Engineer: The target is a tail fiber assembly protein from Enterobacter, possibly a single domain of it: MRKFFSNTTRSFYWEEDKEVFDALGTWPADAVTVSEADWQSYQGVAPQWKLPAVDDNGEMYWIDDPSVDISAAVLRCNTERRDELLRKITQRAFPLLAAAAMKAATDEQKAELKNLQAYAVKLLNMTDLAEPKPAWPQIID

The starting nanobody, with residues numbered sequentially along the chain, is: QVQLQESGGGLVQAGGSLRLSCAASGNIVSYDFTGWYRQAPGKEREFVAAIIWDGSTDYADSVKGRFTISRDNAKNTVYLQMNSLKPEDTAVYYCASFLLGYWGQGTQVTVSS

Modelled complex:
Amino acid sequence: MRKFFSNTTRSFYWEEDKEVFDALGTWPADAVTVSEADWQSYQGVAPQWKLPAVDDNGEMYWIDDPSVDISAAVLRCNTERRDELLRKITQRAFPLLAAAAMKAATDEQKAELKNLQAYAVKLLNMTDLAEPKPAWPQIID
Amino acid sequence: QVQLQESGGGLVQAGGSLRLSCAASGNIVSYDFTGWYRQAPGKEREFVAAIIWDGSTDYADSVKGRFTISRDNAKNTVYLQMNSLKPEDTAVYYCASFLLGYWGQGTQVTVSS
């Protein structure tokens, strides 16, 4: 049974459904026959920021989603990852603040608090969050 | 650069209430803990209250039951509700970020007897 893909709609179509779509005027004019193997490979969740596409020979491949500003998306994604790391740091630091506020913190707790703050400052000072592979600061222990 | 701005201070009678605000530039409230500190003339700066991104709070013993710290993540703002105020609460109140070590300019709270 033949399967088709349209670059206009980014959707798959079935030969046995063509009559119904023609009657509705919704069968895409650019529908191209695709292989069973390509249907299996491209029907699922696309890679991040990609859309499925087909060439004139019916061979499928991934393209960049033109509706996505990739620079903005990379920046947003890396900022969210940085913020997640910061949340873990502050969650670890918060009980140490209580000990420090009561003047009961040990030298080890004071040192840990200082180290957590220093690591967080490195994260906050990152200048490459818009790059696909930023240089993440190393976590010490 | 993240900056912190305090507001809501003023003069109030003993037993009265005030609400302080700490507005941050940036999204600091969603990943940090933010605290209030106060400094009376001639005294060391002391911890008052803190709230962390997950909503957990901590208070100095001197203010427990009278002060409530809260946050509004959409406004990137932390609040300190101060009830049952006493003359000994008179101080400049500072908002601070733990991760950044930044202080606001401070807001004066004066509680008259």
């Amino acid at each position: 049974m033949r399967k088709f893909f349209s670059n206009t709609t980014r959707s798959f179509y079935w030969e046995e459904d063509k009559e119904v779509f023609d009657a509705l005027g919704t069968w895409p004019a650019d529908a191209v026959t695709v292989s069973e193997a390509d249907w299996q490979s491209y029907q699922g969740v696309a890679p991040q920021w990609k859309l499925p596409a087909v060439d004139d020979n019916g061979e499928m491949y991934w393209i960049d989603d033109p509706s996505v500003d990739i620079s903005a998306a990379v920046l947003r994604c890396n900022t969210e990852r940085r913020d997640e790391l910061l949340r873990k740091i502050t969650q670890r630091a918060f009980p140490l603040l209580a000990a420090a506020a009561m003047k009961a913190a040990t030298d080890e707790q004071k040192a840990e608090l200082k180290n957590l703050q220093a690591y967080a400052v490195k994260l906050l000072n990152m200048t490459d969050l818009a790059e696909p592979k930023p240089a993440w600061p190393q976590i010490i222990d | 650069q993240v900056q912190l701005q305090e507001s809501g201070g003023g003069l109030v009678q003993a037993g009265g209430s005030l609400r302080l605000s700490c507005a941050a530039s940036g999204n600091i409230v969603s990943y940090d803990f933010t605290g209030w500190y106060r400094q009376a003339p001639g005294k060391e700066r002391e911890f008052v209250a803190a709230i962390i991104w997950d909503g957990s709070t901590d208070y100095a013993d001197s203010v427990k039951g009278r002060f409530t710290i809260s946050r509004d993540n959409a406004k990137n703002t932390v609040y300190l509700q101060m009830n049952s105020l006493k003359p000994e609460d008179t101080a400049v109140y500072y908002c601070a970020s733990f991760l950044l070590g930044y202080w606001g300019q401070g807001t004066q709270v004066t509680v008259s007897s």

Analyst: Every structure and change in binding described here is computed, not measured.

Engineer: Characterise the predicted binding outcome of A50L with D58Y.

Analyst: Greatly impaired binding is predicted. In the binder's CDR2, Ala50 grazes target Phe94, while Asp58 brushes Phe94 and Ala98. With both enlarged, the nanobody has no reliable placement. The added bulk may crowd this helix, but neither replacement can be blamed alone. The starting design stays the baseline.

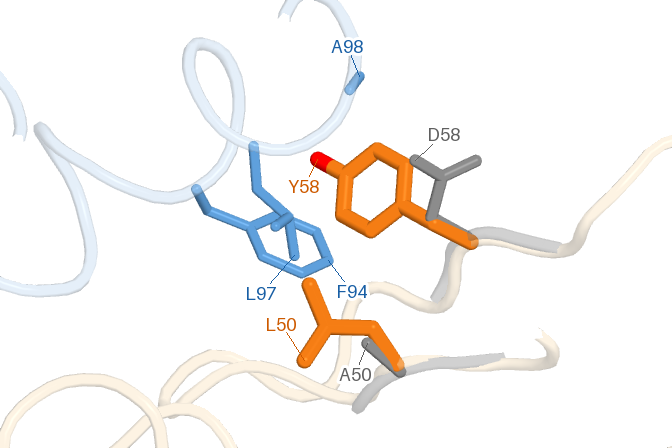
A50L and D58Y overlaid on the earlier pose near target Phe94, Leu97 and Ala98, with old side chains gray, new ones orange and target residues blue. Throughout, dashed lines are the polar contacts of just the one model drawn; the text counts only contacts that most of the models share.

Engineer: Rate D32N with D54T as positive, negative or null for predicted affinity.

Analyst: Negative, most likely. Asp32 in CDR1 only skims target Thr90, and Asp54 in CDR2 skims target Gln91. The variant loses two negative charges, and its docking is uncertain. Such faint contacts do not explain the loss.

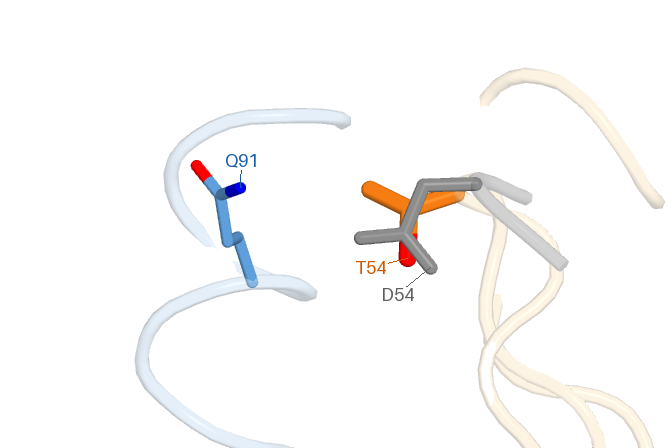
D54T overlaid on the earlier pose beside target Gln91.

Engineer: Does the variant with F33T and S56F outperform the baseline at binding?

Analyst: No, it is predicted to underperform badly. Phe33 in CDR1 lies against target Thr90, Ala93, Phe94 and Leu97, whereas Ser56 in CDR2 hardly reaches Phe94. No dependable complex emerges. Threonine is probably too small to cover that largely hydrophobic patch, though the new ring at 56 may also interfere.

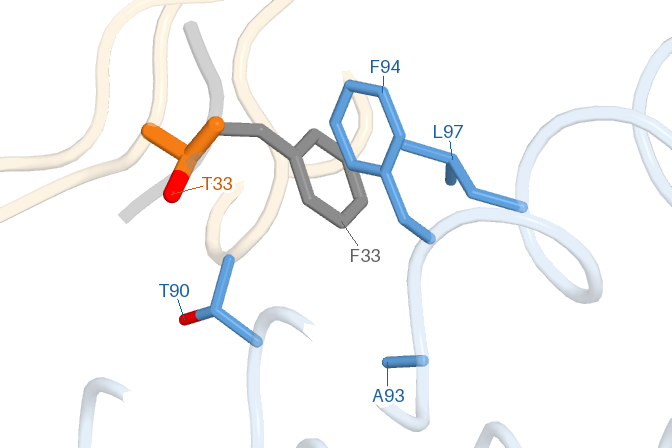
F33T with target Thr90, Ala93, Phe94 and Leu97.

Engineer: Weaker or stronger: the binder with Y31W and S56N?

Analyst: Weaker, by prediction. Tyr31 in CDR1 rests against target Asp83, Leu86 and Leu124, and its backbone hydrogen-bonds to Thr90. The variant's position is unresolved. Tryptophan's larger ring may not fit that site, although the change at the peripheral Ser56 could contribute.

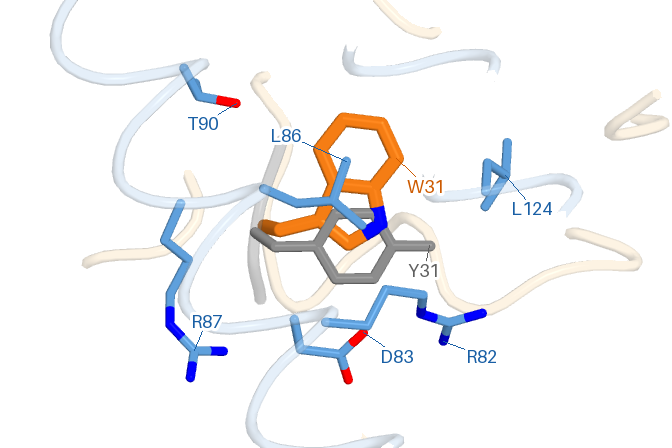
Y31W among target Asp83, Leu86, Arg87, Thr90 and Leu124.

Engineer: What's the likely effect of A50Y with I52T?

Analyst: Likely a large gain in predicted binding, and this becomes the baseline. In CDR2, Tyr50 settles against target Phe94, which alanine only grazed. Thr52 makes no lasting contact, where isoleucine met target Thr90, Gln91 and Phe94.

The pose also shifts. Binder Asn27 gains a hydrogen bond to target Asp83, binder Phe98 reaches Phe94, and binder Leu99 reaches Ile89. Meanwhile binder Tyr31 leaves Asp83, and binder Phe33 leaves Ala93 and Leu97. Closer nonpolar cover of Phe94 may help, as may the room freed at 52, but the two effects cannot be separated.

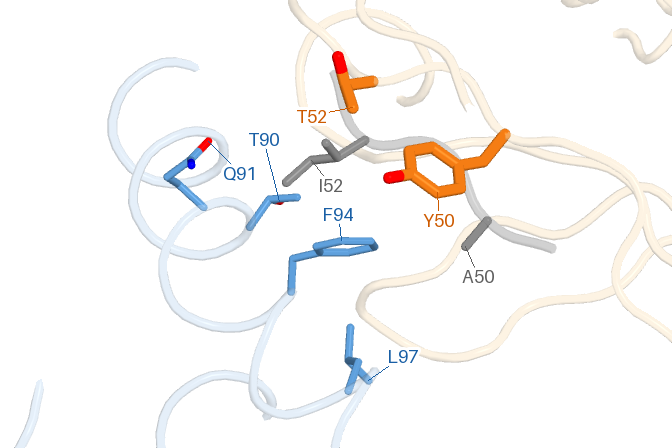
A50Y and I52T with target Thr90, Gln91, Phe94 and Leu97.

Engineer: Characterise the predicted outcome of D32T with F98L.

Analyst: Severely impaired binding is expected. Binder Asp32 still just skims target Thr90, while Phe98 in CDR3 now sits against target Phe94. The variant finds no convincing orientation. Leucine stays hydrophobic but lacks a flat aromatic face, which may matter here, though the replacement at 32 clouds that reading.

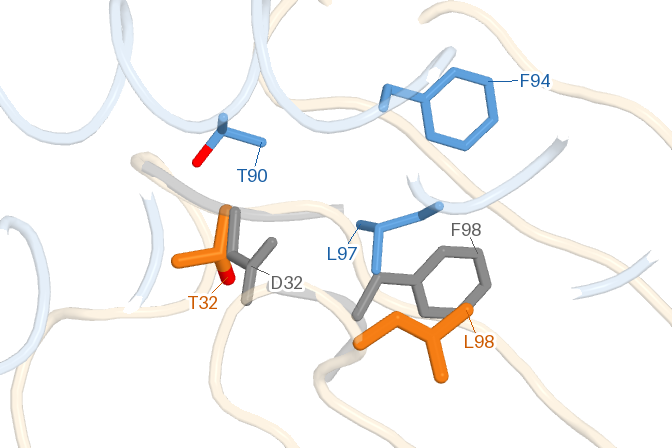
F98L and D32T overlaid on the earlier pose near target Thr90, Phe94 and Leu97.

Engineer: Positive, negative or null for predicted affinity: S30D with D32F?

Analyst: Strongly negative, most likely. Ser30 in CDR1 hydrogen-bonds to target Arg87 through its backbone. Aspartate might seem a good partner for arginine, yet the complex is left undefined. Target Asp83 could repel it, or a ring replacing the lightly engaged binder Asp32 could distort the loop.

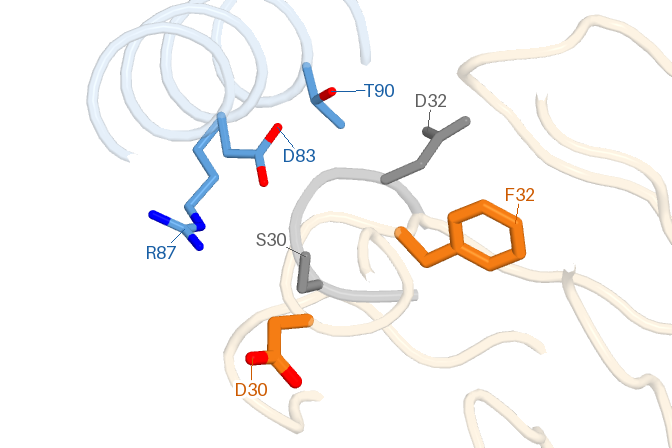
S30D and D32F overlaid on the earlier pose near target Asp83, Arg87 and Thr90.

Engineer: Does the variant with S30I and F98M outperform the baseline?

Analyst: No, its predicted binding falls far short, with no trustworthy arrangement. Branched isoleucine may disturb the binder backbone that bonds to target Arg87, and flexible methionine removes a ring from beside target Phe94. Either could be responsible.

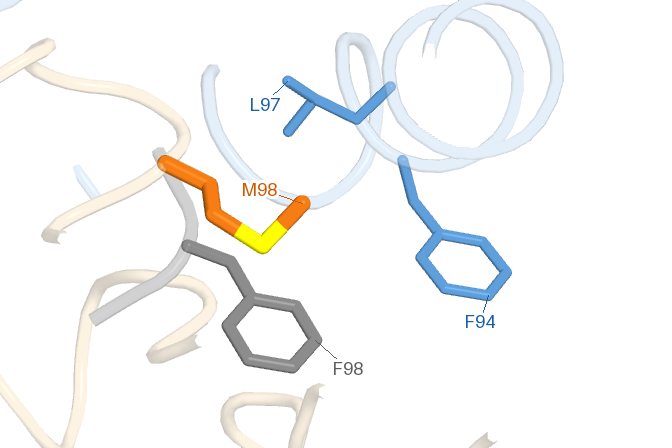
F98M with target Phe94 and Leu97.

Engineer: Weaker or stronger: the binder with Y31F and L100I?

Analyst: Much weaker, as modelled. Binder Tyr31 contacts target Leu86 and Leu124 and keeps its backbone bond to Thr90. Leu100 in CDR3 leans on target Gln117 and Val121. One replacement merely removes a hydroxyl and the other moves a branch, yet the docking becomes unreliable. The contacts do not show why such modest changes cost so much.

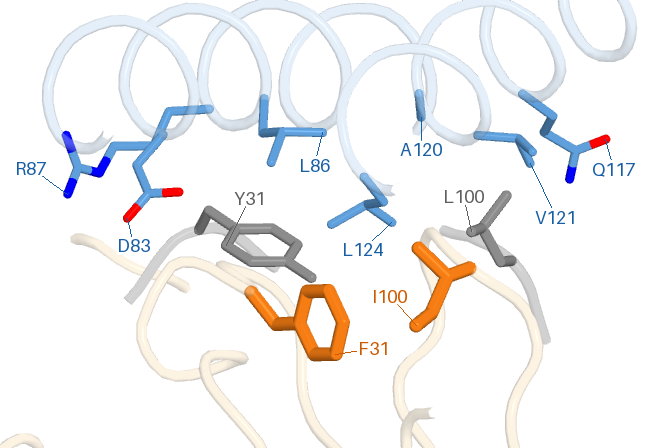
Y31F and L100I overlaid on the earlier pose near target Leu86, Gln117, Val121 and Leu124.

Engineer: What's the likely effect of Y50A with F98M?

Analyst: Likely a large loss in predicted binding. Binder Tyr50 and Phe98 both press against target Phe94, and without their rings no clear binding mode remains. Stripping two partners from one hydrophobic residue is a plausible cause. Because methionine comes along, this does not measure the worth of Tyr50 alone.

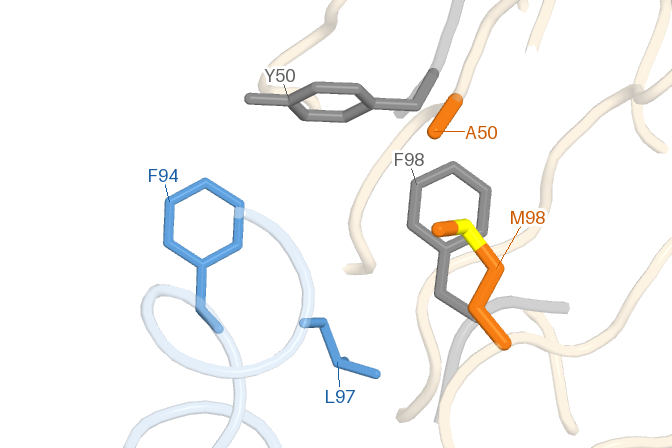
F98M and Y50A with target Phe94 and Leu97.

Engineer: Characterise the predicted outcome of F33E with W53S.

Analyst: Heavily impaired binding is predicted. Binder Phe33 covers target Thr90 and Phe94, and Trp53 in CDR2 lies along target Arg87 and Thr90. The variant cannot be placed with confidence. Glutamate brings a charge to a mostly nonpolar spot and serine gives up a broad ring surface, so both probably hurt.

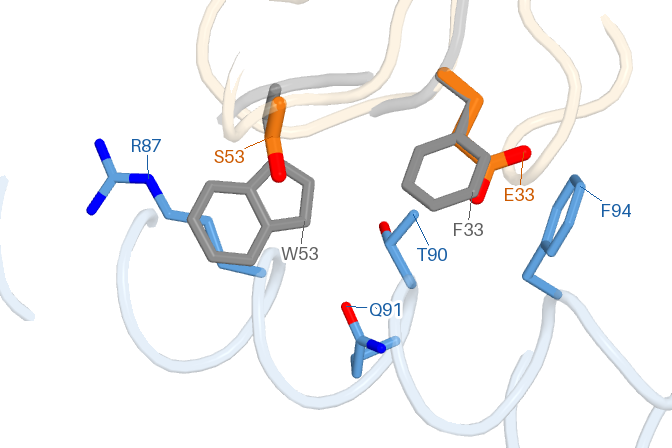
W53S and F33E overlaid on the earlier pose near target Arg87, Thr90, Gln91 and Phe94.

Engineer: Rate N27R with L99F for predicted affinity.

Analyst: Very negative, most likely. Asn27 in CDR1 hydrogen-bonds to target Asp83. Leu99 in CDR3 nestles against target Ile89 and Ala120, with a backbone bond to Gln117. Arginine could in principle pair with Asp83, but no firm pose supports that. It may be too long, or phenylalanine too bulky for the space between the target's helices.

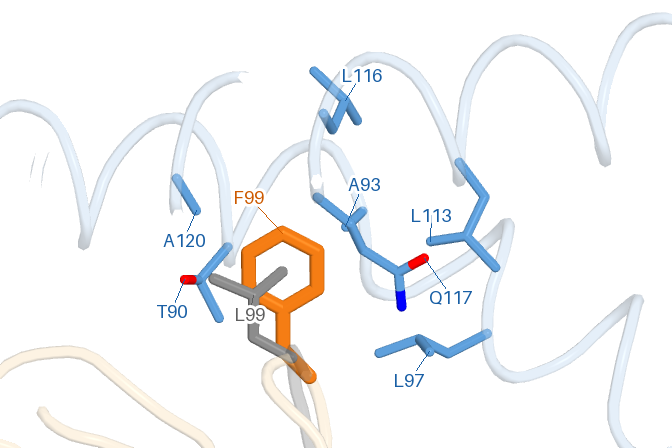
L99F among target Thr90, Ala93, Leu113, Gln117 and Ala120.

Engineer: Does the variant with S30F and W53Y outperform the baseline?

Analyst: No, it is expected to underperform by a wide margin, and its placement is doubtful. Both original binder residues engage target Arg87, Ser30 by its backbone and Trp53 by lying alongside it. A bulky ring at 30 and a smaller one at 53 may together spoil the fit around that arginine.

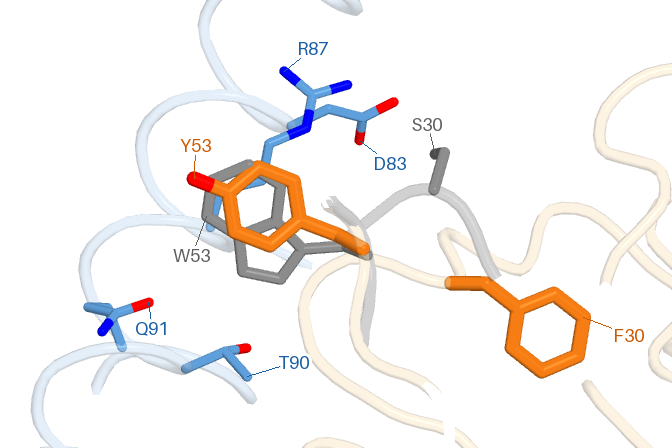
W53Y and S30F overlaid on the earlier pose near target Asp83, Arg87, Thr90 and Gln91.

Engineer: Weaker or stronger: the binder with F98W and L99A?

Analyst: Far weaker, by prediction, with no settled docking. In CDR3, tryptophan may overfill the place beside target Phe94, while alanine probably cannot span target Ile89 and Ala120 as leucine does. Keeping an aromatic residue at 98 is not enough in this pairing.

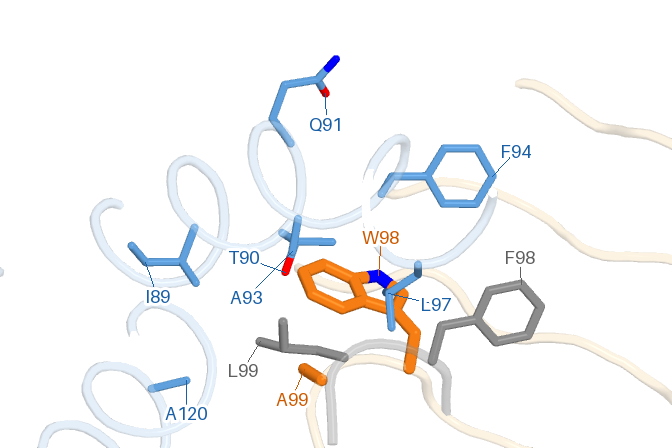
L99A and F98W overlaid on the earlier pose near target Ile89, Phe94 and Ala120.

Engineer: What's the likely effect of F33Y with L99D?

Analyst: Likely a steep drop in predicted binding, and the complex is again poorly defined. Tyrosine adds only a hydroxyl to the binder ring that meets target Thr90 and Phe94. Aspartate puts a charge where leucine met the nonpolar target Ile89 and Ala120. Burying a charge is costly, making L99D the likelier cause.

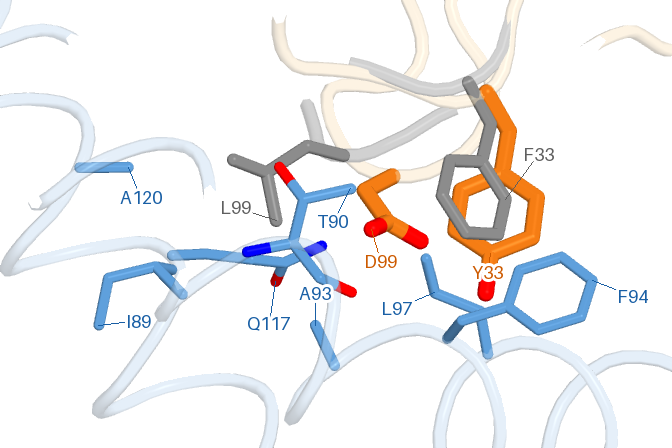
L99D and F33Y overlaid on the earlier pose near target Ile89, Thr90, Phe94 and Ala120.

Engineer: Characterise the predicted outcome of F33Y with Y50V.

Analyst: Essentially unchanged binding is predicted, so the baseline stays. Binder Tyr33 keeps the contacts with target Thr90 and Phe94, and Val50 still reaches Phe94. Binder Trp53 gains a hydrogen bond to the backbone of target Arg87. Position 50 apparently need not be aromatic, and the tolerance of Tyr33 here points further toward L99D as the previous step's problem.

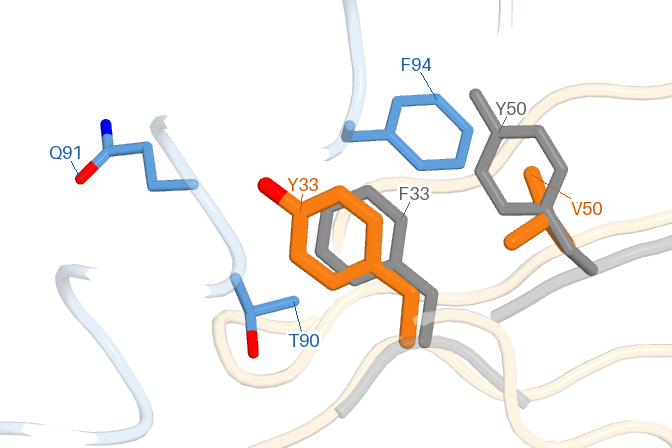
F33Y and Y50V with target Thr90, Gln91 and Phe94.

Engineer: Rate T52N with S56I as positive, negative or null for predicted affinity.

Analyst: Positive, most likely, and this becomes the baseline. Neither CDR2 position holds a steady contact with the target, before or after. The new contact is between binder Trp53 and target Gln91. The replacements may adjust the loop that presents the tryptophan, but that is an inference, and neither earns the credit alone.

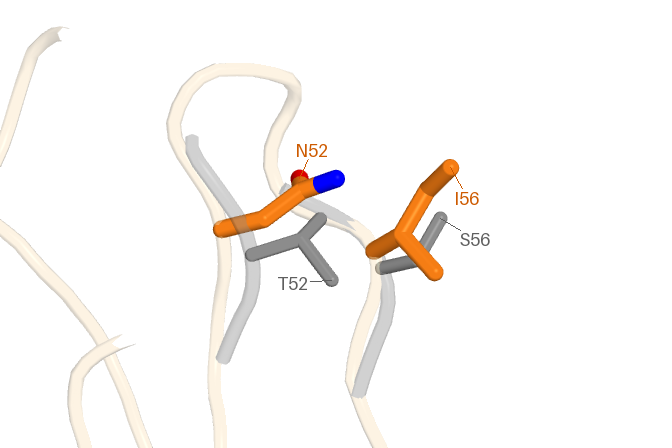
T52N and S56I, with no target residue close enough to be drawn.

Engineer: Does the variant with D32N and F98M outperform the baseline?

Analyst: No, it is predicted to do far worse, without a credible pose. Binder Asp32, at the fringe of target Thr90, loses its charge, and the Phe98 ring against target Phe94 is gone. Every variant lacking Phe98 fares badly, but so does every variant lacking Asp32, so the blame stays open.

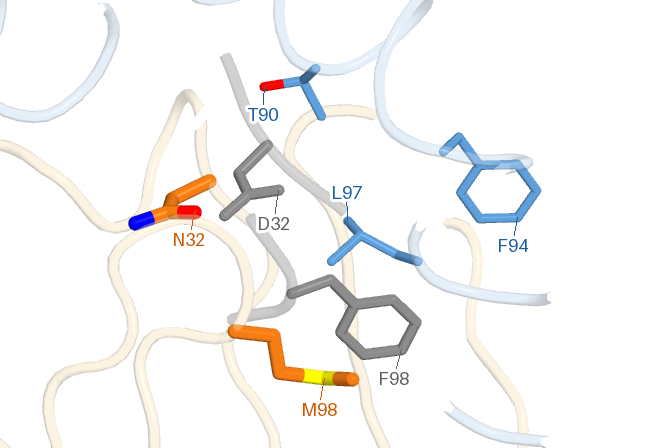
F98M and D32N with target Thr90, Phe94 and Leu97.

Engineer: Which design is best overall?

Analyst: The one carrying A50Y, I52N (by way of threonine) and S56I. It is predicted to bind far better than the start, with moderate confidence in the interface. Its sequence is: QVQLQESGGGLVQAGGSLRLSCAASGNIVSYDFTGWYRQAPGKEREFVAYINWDGITDYADSVKGRFTISRDNAKNTVYLQMNSLKPEDTAVYYCASFLLGYWGQGTQVTVSS

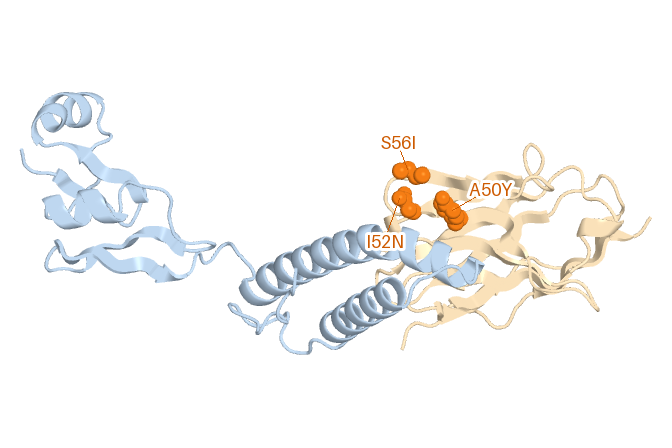
The final complex, with the target pale blue, the binder pale orange and side chains that differ from the start as orange spheres.

Engineer: What does this target want from a binder?

Analyst: The predictions favor hydrophobic cover for its helical face, especially Phe94. The binder supplies that with phenylalanine at 98, phenylalanine or tyrosine at 33, and tyrosine at 50, where valine also serves alongside Tyr33. Binder Trp53 lies across target Arg87, Thr90 and Gln91, and Tyr31 meets Leu86 and Leu124. Leucines suit binder positions 99 and 100, against target Ile89 and against Gln117 and Val121 respectively.

Hydrogen bonds complete the interface: binder Asn27 to target Asp83, and the backbones of binder Ser30, Tyr31 and Leu99 to target Arg87, Thr90 and Gln117. Asn52 and Ile56 are favored together, perhaps for shaping CDR2.

The predictions argue against charges at binder positions 33 and 99, larger residues at 30, replacing Asp32, and resizing the side chains at 31, 53, 98 and 99. All of these come from paired replacements, so each warning about a single position remains an inference.